The target is a bacterial methylmalonyl-CoA epimerase, with the sequence: MTKKINHIGVAVKSLEAAIPFYRDVLGMHFEGTEEVAEQKVRVAFLAVGESRIELLEPTDENSPVAKFLEKNGEGTHHIAYEVDDLEAALTRLKEQGVRLIDETPRLGAHDTKIAFLHPKSSGGVLTELCQGH

The starting antibody Fv, numbered sequentially along each chain, is: VH: QVQLQQSGPRLVRPSQTLSLTCAISGDSITSRYSDWSWIRQSPSRGLEWLGRTRANVGVSNYYAVSVKSRITVNPDTSRNQFTLQLNSVTPEDTALYYCARDLLILGVDVYIDYWGQGTLVTVSS VL: QSALTQPASVSGSPGQSITISCTGTSSDVGYSDFVSWYQQHPDKAPKVLLYDVDLRASGVSSRFSGSKSGNTASLTISGLQAEDQADYHCSSEAKGQLLVFGGGTKLTVL

Backbone model:
Amino acid sequence: MTKKINHIGVAVKSLEAAIPFYRDVLGMHFEGTEEVAEQKVRVAFLAVGESRIELLEPTDENSPVAKFLEKNGEGTHHIAYEVDDLEAALTRLKEQGVRLIDETPRLGAHDTKIAFLHPKSSGGVLTELCQGH
Amino acid sequence: QVQLQQSGPRLVRPSQTLSLTCAISGDSITSRYSDWSWIRQSPSRGLEWLGRTRANVGVSNYYAVSVKSRITVNPDTSRNQFTLQLNSVTPEDTALYYCARDLLILGVDVYIDYWGQGTLVTVSS
Amino acid sequence: QSALTQPASVSGSPGQSITISCTGTSSDVGYSDFVSWYQQHPDKAPKVLLYDVDLRASGVSSRFSGSKSGNTASLTISGLQAEDQADYHCSSEAKGQLLVFGGGTKLTVL
């Protein structure tokens, strides 16, 4: 079902403070930042092998990322796994009683299909499945 | 700024089809982070969500159990609008009908951030 | 399906706090933290106040706060003002990506 980790989202209080560790200390390739106003988040992209670290900074106190930071501090927010056939995966997971946030795909970055699983399904980690196109 | 503009007839006879249109400006019906809903309001039932369409990865529709045998929501990407069709209406379908944008945040939140102006539809002989 | 349960009316005096409850089931309010609250003045469309139980929409005063315990969510309005007189609606996501509203609560500011 899953092929690889596509990315790991990491909640941080400040992109400026967090980026140097990944870019300069760990030597990851910094690909830039993006603000996603609808999501109330700024994202920094750092490539490592076939995967990315996505640092998530809230743009205001009412961001879901800000709520995460308040409750948990900085740390892993979500993990995205790549699958070959997202619709088939969701059908199988639903039949197995896995709690889903998305029962059908939505559009992700770069024309990808994505779907979120409920965090309770994985013991508290928000899980994303994605399919390239 | 997002605006939702509704149009359609205000009087429909019993057993006919209720049809309404919602035109979107300031956003795209294929927006990555949005679904598009129809909601109605009556004194006896309050707000009642009828269904939604997700049009950014093909078309996926979700309908409330109470109406799913009679409802169709159709996106029209070329006109940036979506329609409600409710078949076989009765006087109990008399209500103020709203179209709306459902905003999705990081896969966890579904809330309605923009509403149309409302259309009062009366079902009567 | 069944509407979420809200009190039909509540009242309060200016400056006081009031709380409006929204009770559902383990299939909606108890299923996830996707609870929202809407304010509706007469002859107007509803306007979102809170989402995700306790996050405020843009431009919403910090006088509005939310909480959830089990199958019941609550909206609290502190420092009550005359303009808060309106109808208040809760909503919750339910299993199957459905949305369910409460019956609504009329708030009177005396």

All structures and binding outcomes described here are predictions, reached by computation rather than measurement.

Step 1 is VH L103F, in CDR-H3, and predicted affinity for the target worsens sharply. The leucine only grazes target E38, and the phenylalanine variant cannot be placed on the target with confidence. So faint a contact does not explain so large a loss, although the ring may be hard to accommodate in this version of the loop. The starting Fv remains the working design, on which each change is made and against which it is judged.

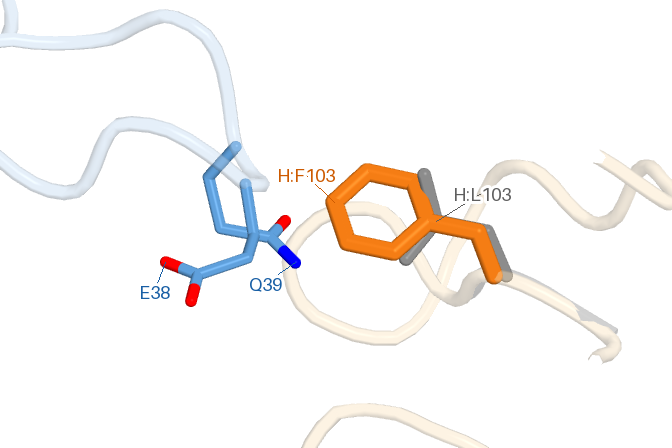
VH L103F is laid onto the earlier design's pose, with the old side chain in gray, the new one in orange, and target E38 and Q39 in blue. The close-ups each come from a single predicted structure, whose polar contacts are dashed; the text follows the consensus of the predictions, so the two can differ.

In step 2, VL L55F is predicted to be strongly detrimental to binding. This CDR-L2 leucine nestles against target N62, P64 and K67, whereas the variant yields no reliable pose. Both side chains are hydrophobic, so shape is the likely difficulty: a broad, rigid ring may not fit where a smaller, branched chain does. The leucine stays.

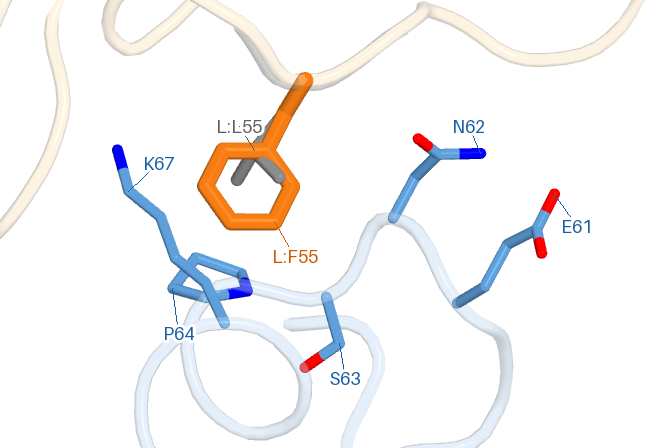
VL L55F is superimposed on the earlier design's pose beside target E61, N62, S63, P64 and K67.

Following VH L103Y in step 3, the Fv is expected to bind much more weakly. The leucine's glancing contact with target E38 again gives way to an uncertain complex. Tyrosine fares as phenylalanine does, which suggests that aromatic bulk is awkward here in the present design, with or without a hydroxyl. The change is set aside.

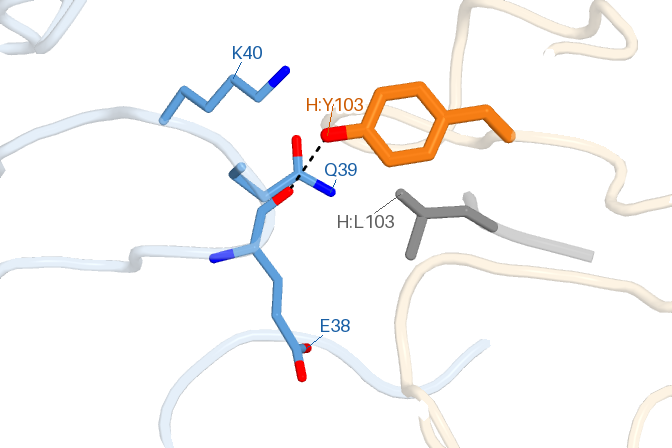
VH L103Y is shown with target E38, Q39 and K40.

Step 4 introduces VL R56Y, and computed affinity falls steeply. The CDR-L2 arginine forms a salt bridge with target E61 and a hydrogen bond from its own backbone to target N62. With tyrosine, no dependable binding geometry emerges. A backbone bond could in principle survive the substitution, but a neutral phenol cannot form the ion pair, so the missing charge is the more plausible cause. The arginine is retained.

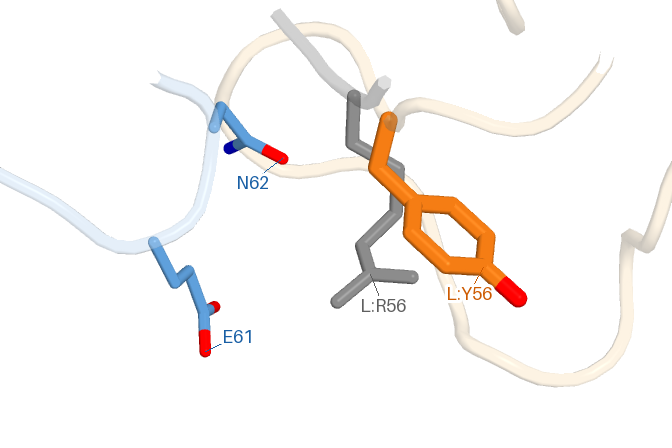
VL R56Y appears beside target E61 and N62.

Applied in step 5, VH R54W is predicted to harm binding severely. The arginine, in CDR-H2, hydrogen-bonds to the backbone of target T104 and lies against target R106. Removing one of these neighboring positive charges might seem helpful, yet the tryptophan variant has no convincing placement. Arginines can stack despite their like charges, and here the packing and hydrogen bonding may outweigh the repulsion. The working design is unaltered.

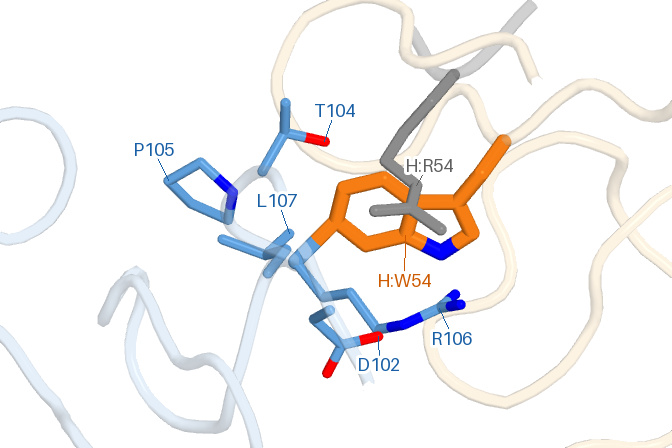
VH R54W is drawn with target D102, T104, P105, R106 and L107.

After VH I105H in step 6, modelled binding is about as strong as before. The CDR-H3 isoleucine rests against target P64. Histidine preserves that contact, adds packing against target Q39 and makes a hydrogen bond to the backbone of target E38. The extra contacts bring no clear benefit, perhaps because a polar ring must give up bonds to water in order to make them. The working design keeps isoleucine.

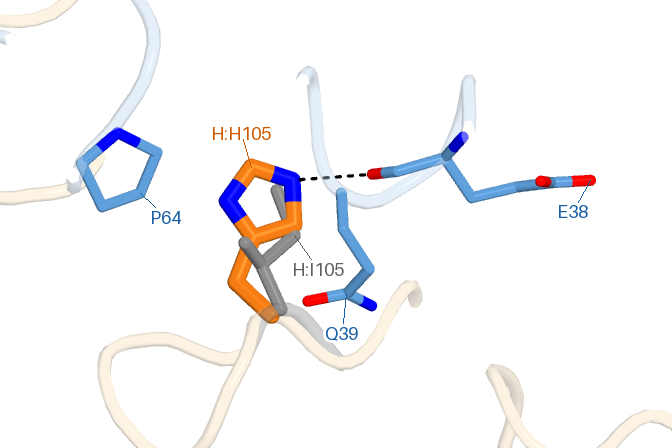
VH I105H is seen alongside target E38, Q39 and P64.

Step 7 is VL S58R, and predicted affinity drops greatly. This CDR-L2 serine just brushes target K40, and the arginine variant's position on the target is left unresolved. There is little contact to lose, so the cost probably comes from what is added: a long, positively charged side chain near a lysine, with scope for both crowding and repulsion. Serine remains.

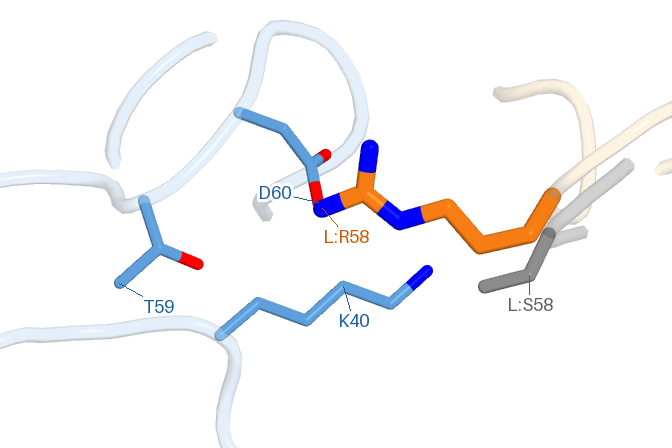
VL S58R is overlaid on the earlier design's pose with target K40, T59 and D60.

In step 8, VH N56D is computed to be highly unfavorable for binding. The CDR-H2 asparagine sits against target L107, while aspartate gives no trustworthy model of the complex. The two residues are nearly the same size, which points to chemistry as the cause. A carboxylate is costly to strip of water beside a leucine, and it lacks the amide's ability to donate hydrogen bonds. The change is dropped.

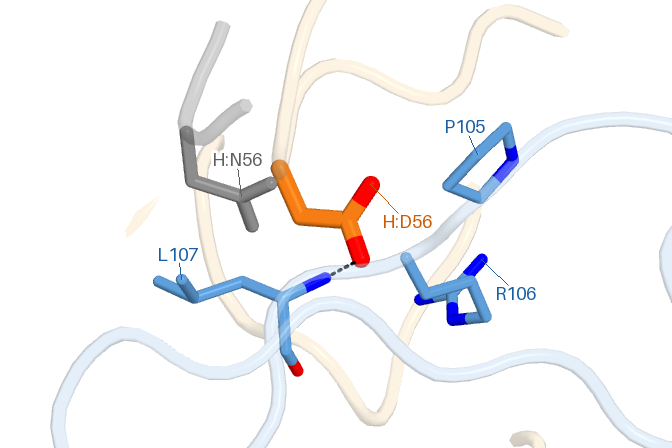
VH N56D is shown near target P105, R106 and L107.

With VH V57A in step 9, the Fv is predicted to hold the target far more weakly. The valine, also in CDR-H2, fits against target R106, L107 and K113, but the alanine variant cannot be positioned reliably. Arginine and lysine have hydrocarbon stems that can join a leucine in forming a nonpolar surface, and alanine is probably too short to cover it. Valine is kept.

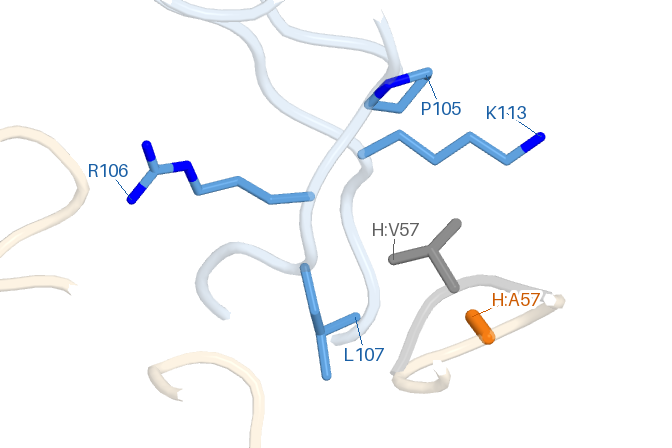
VH V57A is laid onto the earlier design's pose among target P105, R106, L107 and K113.

Step 10 brings VH V108I, and predicted affinity is roughly maintained. The CDR-H3 valine contacts target L126, whereas isoleucine only skims target P64 and R106. The even result suggests that this position tolerates a slightly larger branched side chain and that the contact with target L126 is not decisive. The change is not carried forward.

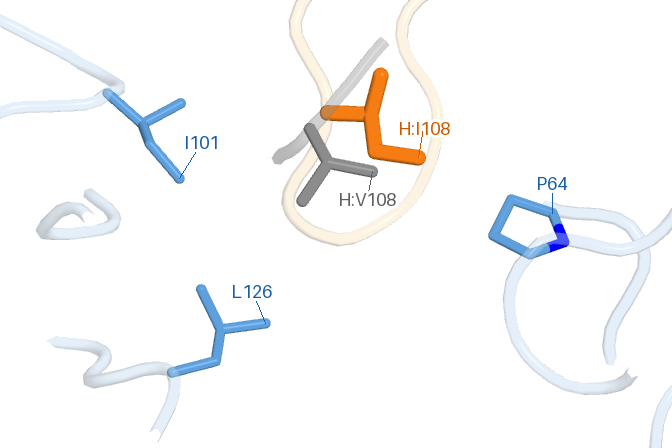
VH V108I is drawn beside target P64, I101 and L126.

Applied in step 11, VH Y33N is expected to be very damaging to binding. The CDR-H1 tyrosine spreads across target V36, E38 and Q39, and with asparagine the pose becomes uncertain. A short amide keeps some capacity for hydrogen bonding but has neither the reach nor the broad face of the ring, so lost packing is the likely explanation. Tyrosine stays in place.

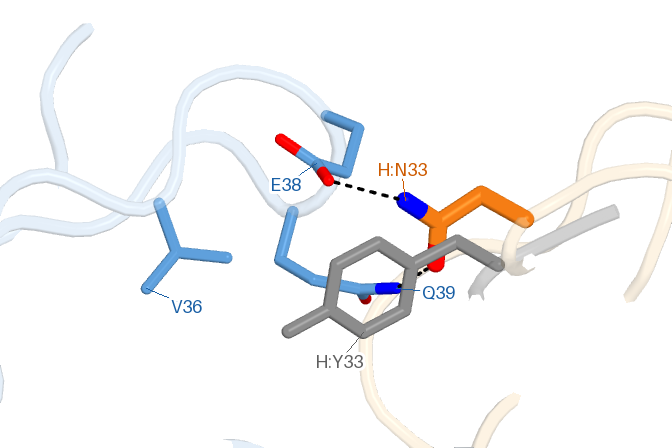
VH Y33N appears with target V36, E38 and Q39.

Following VH R54K in step 12, computed binding is much weaker. Arginine bonds to the backbone of target T104 and leans on target R106, while lysine, despite carrying the same charge, produces no credible pose. Together with the tryptophan result, this implies that neither charge nor a flat surface is enough alone. Arginine's guanidinium group combines both with several hydrogen-bond donors, and the working design retains it.

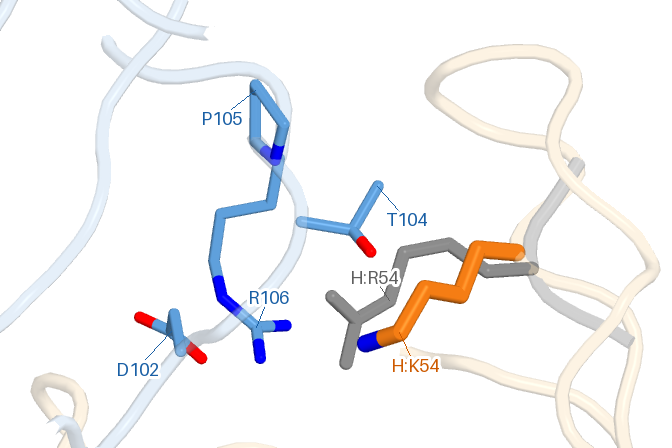
VH R54K is shown next to target D102, T104, P105 and R106.

Step 13 is VL Q97N, and predicted affinity improves. The CDR-L3 glutamine lies against target D102 and E103 and hydrogen-bonds to the backbone of the latter. Asparagine gives up the packing with target D102, keeps both interactions with target E103, and adds a bond to the backbone of target I101. Being one methylene shorter seems to align the amide better with this stretch of main chain. Elsewhere, VH R54 gains a hydrogen bond to the backbone of target P105 and VH Y62 settles against target T104, so some of the benefit may be indirect. VL Q97N enters the working design.

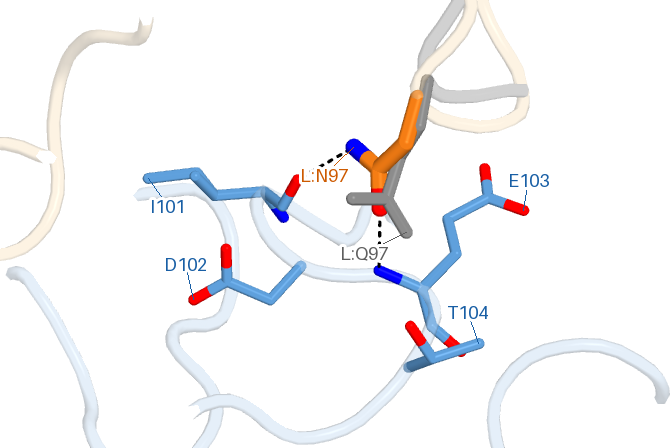
VL Q97N is seen with target I101, D102, E103 and T104.

In step 14, VH L104Y is predicted to be strongly beneficial for binding. The CDR-H3 leucine hydrogen-bonds through its backbone to target Q39. Tyrosine preserves that bond, lies against target D102 and R106, and forms a hydrogen bond with the aspartate. A salt bridge also appears between VH D35 and target R106. Tyrosine plausibly suits this charged patch because its ring offers a surface for the arginine while its hydroxyl can partner the carboxylate. The working design now carries VH L104Y + VL Q97N.

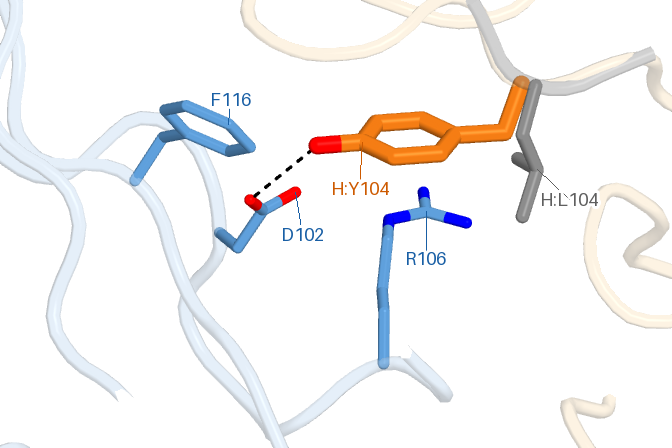
VH L104Y is drawn among target D102, R106 and F116.

After VH R54P in step 15, the Fv is expected to bind far less tightly. By now the arginine hydrogen-bonds to the backbones of target T104 and P105 and to the threonine's side chain, while still lying against target R106. The proline variant has no well-defined pose. Proline cannot donate any of those bonds, and its constrained backbone may also distort CDR-H2. The change is discarded.

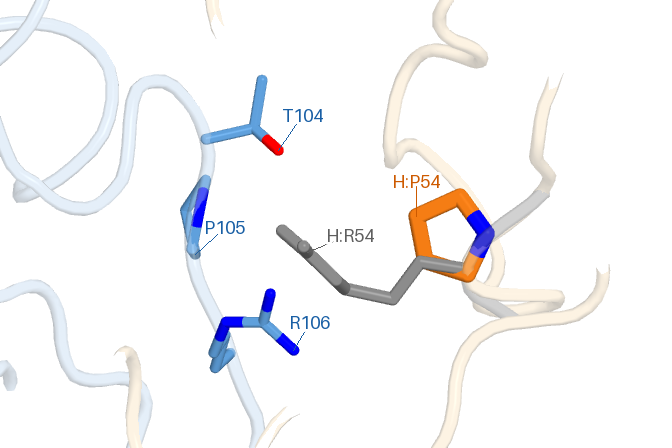
VH R54P is superimposed on the earlier design's pose with target T104, P105 and R106.

Step 16 returns to VH L103F, and this time predicted affinity is essentially maintained. The leucine now rests against target E38, as does the phenylalanine that replaces it, and VH R32 gains packing against target G108. The same change is very costly in step 1, so its effect depends on the surrounding design. The neighboring VH Y104 may alter how the loop sits, but VL N97 is also present, and their contributions are not separated. With no clear gain, leucine stays.

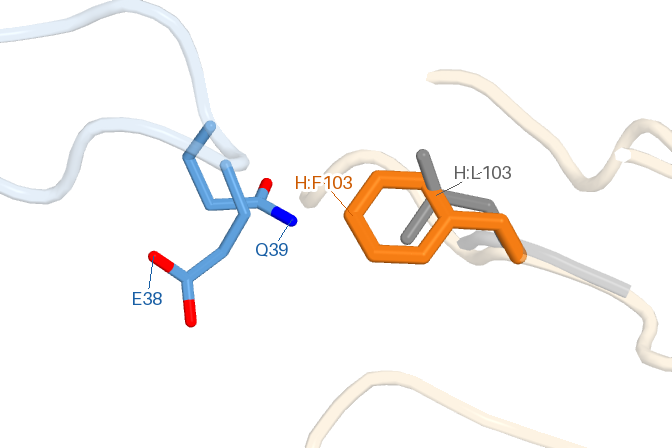
VH L103F is shown beside target E38 and Q39.

Applied in step 17, VH I105T is predicted to be detrimental to binding. Where isoleucine sits against target P64, the smaller threonine makes only marginal contact with target E38, Q39 and P64. VH Y104 also loses its hydrogen bond and packing with target D102, and VH L106 its packing with target Q39. New contacts evidently do not compensate: VH R32 forms a salt bridge with target E34 and meets target G108, and VH L106 reaches target H77. Since histidine keeps the proline contact and is tolerated, the trouble is more likely insufficient bulk than polarity. Isoleucine is retained.

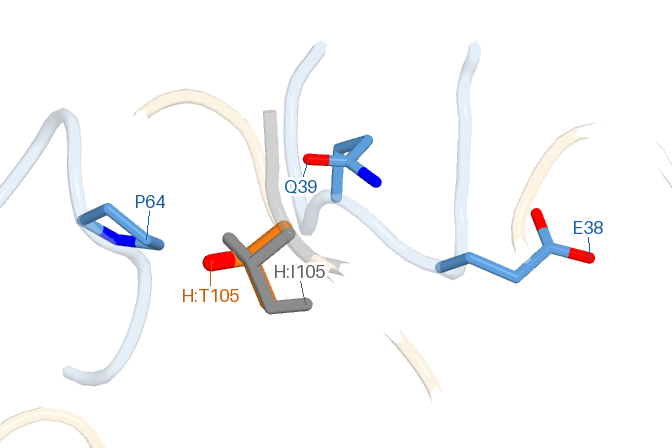
VH I105T appears alongside target E38, Q39 and P64.

The best design overall is VH L104Y + VL Q97N, which has a confidently modelled interface and is predicted to bind far better than the starting Fv: VH: QVQLQQSGPRLVRPSQTLSLTCAISGDSITSRYSDWSWIRQSPSRGLEWLGRTRANVGVSNYYAVSVKSRITVNPDTSRNQFTLQLNSVTPEDTALYYCARDLYILGVDVYIDYWGQGTLVTVSS VL: QSALTQPASVSGSPGQSITISCTGTSSDVGYSDFVSWYQQHPDKAPKVLLYDVDLRASGVSSRFSGSKSGNTASLTISGLQAEDQADYHCSSEAKGNLLVFGGGTKLTVL

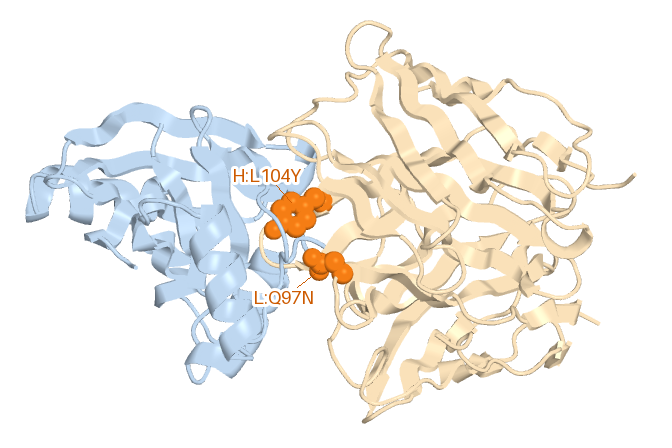
The whole final complex shows the target in pale blue and the binder in pale orange, with the side chains of VH L104Y + VL Q97N as orange spheres.

The predictions favor a binder that follows the target's I101 to L107 stretch with well-placed hydrogen bonds and close packing. Asparagine at VL 97 suits the main chain there, and tyrosine at VH 104 spans target D102 and R106, with VH D35 supplying a countercharge to the latter. VH 54 calls for arginine despite the like charge nearby, as tryptophan, lysine and proline all fare poorly. Around target L107, the preference is for a neutral amide at VH 56 and the bulk of valine at VH 57.

Across the rest of the site, the models favor tyrosine at VH 33 over target V36, E38 and Q39, leucine at VL 55 against target N62, P64 and K67, and arginine at VL 56 opposite target E61. VH 105 needs enough side chain to reach target P64, which isoleucine and histidine both provide. The salt bridges from VL D52 and D54 to target K67 and the backbone bonds from VH 104 and 106 to target Q39 appear in both the starting and final models, though their worth is not tested separately.

There is some latitude at VH 108, which accepts valine or isoleucine, and at VH 103, which tolerates phenylalanine in the improved design but not in the starting one. Otherwise, the predictions argue against shrinking the packing residues at VH 33, 57 and 105, placing aromatic rings at VL 55 or 56, and introducing a negative charge at VH 56 or a bulky positive one at VL 58.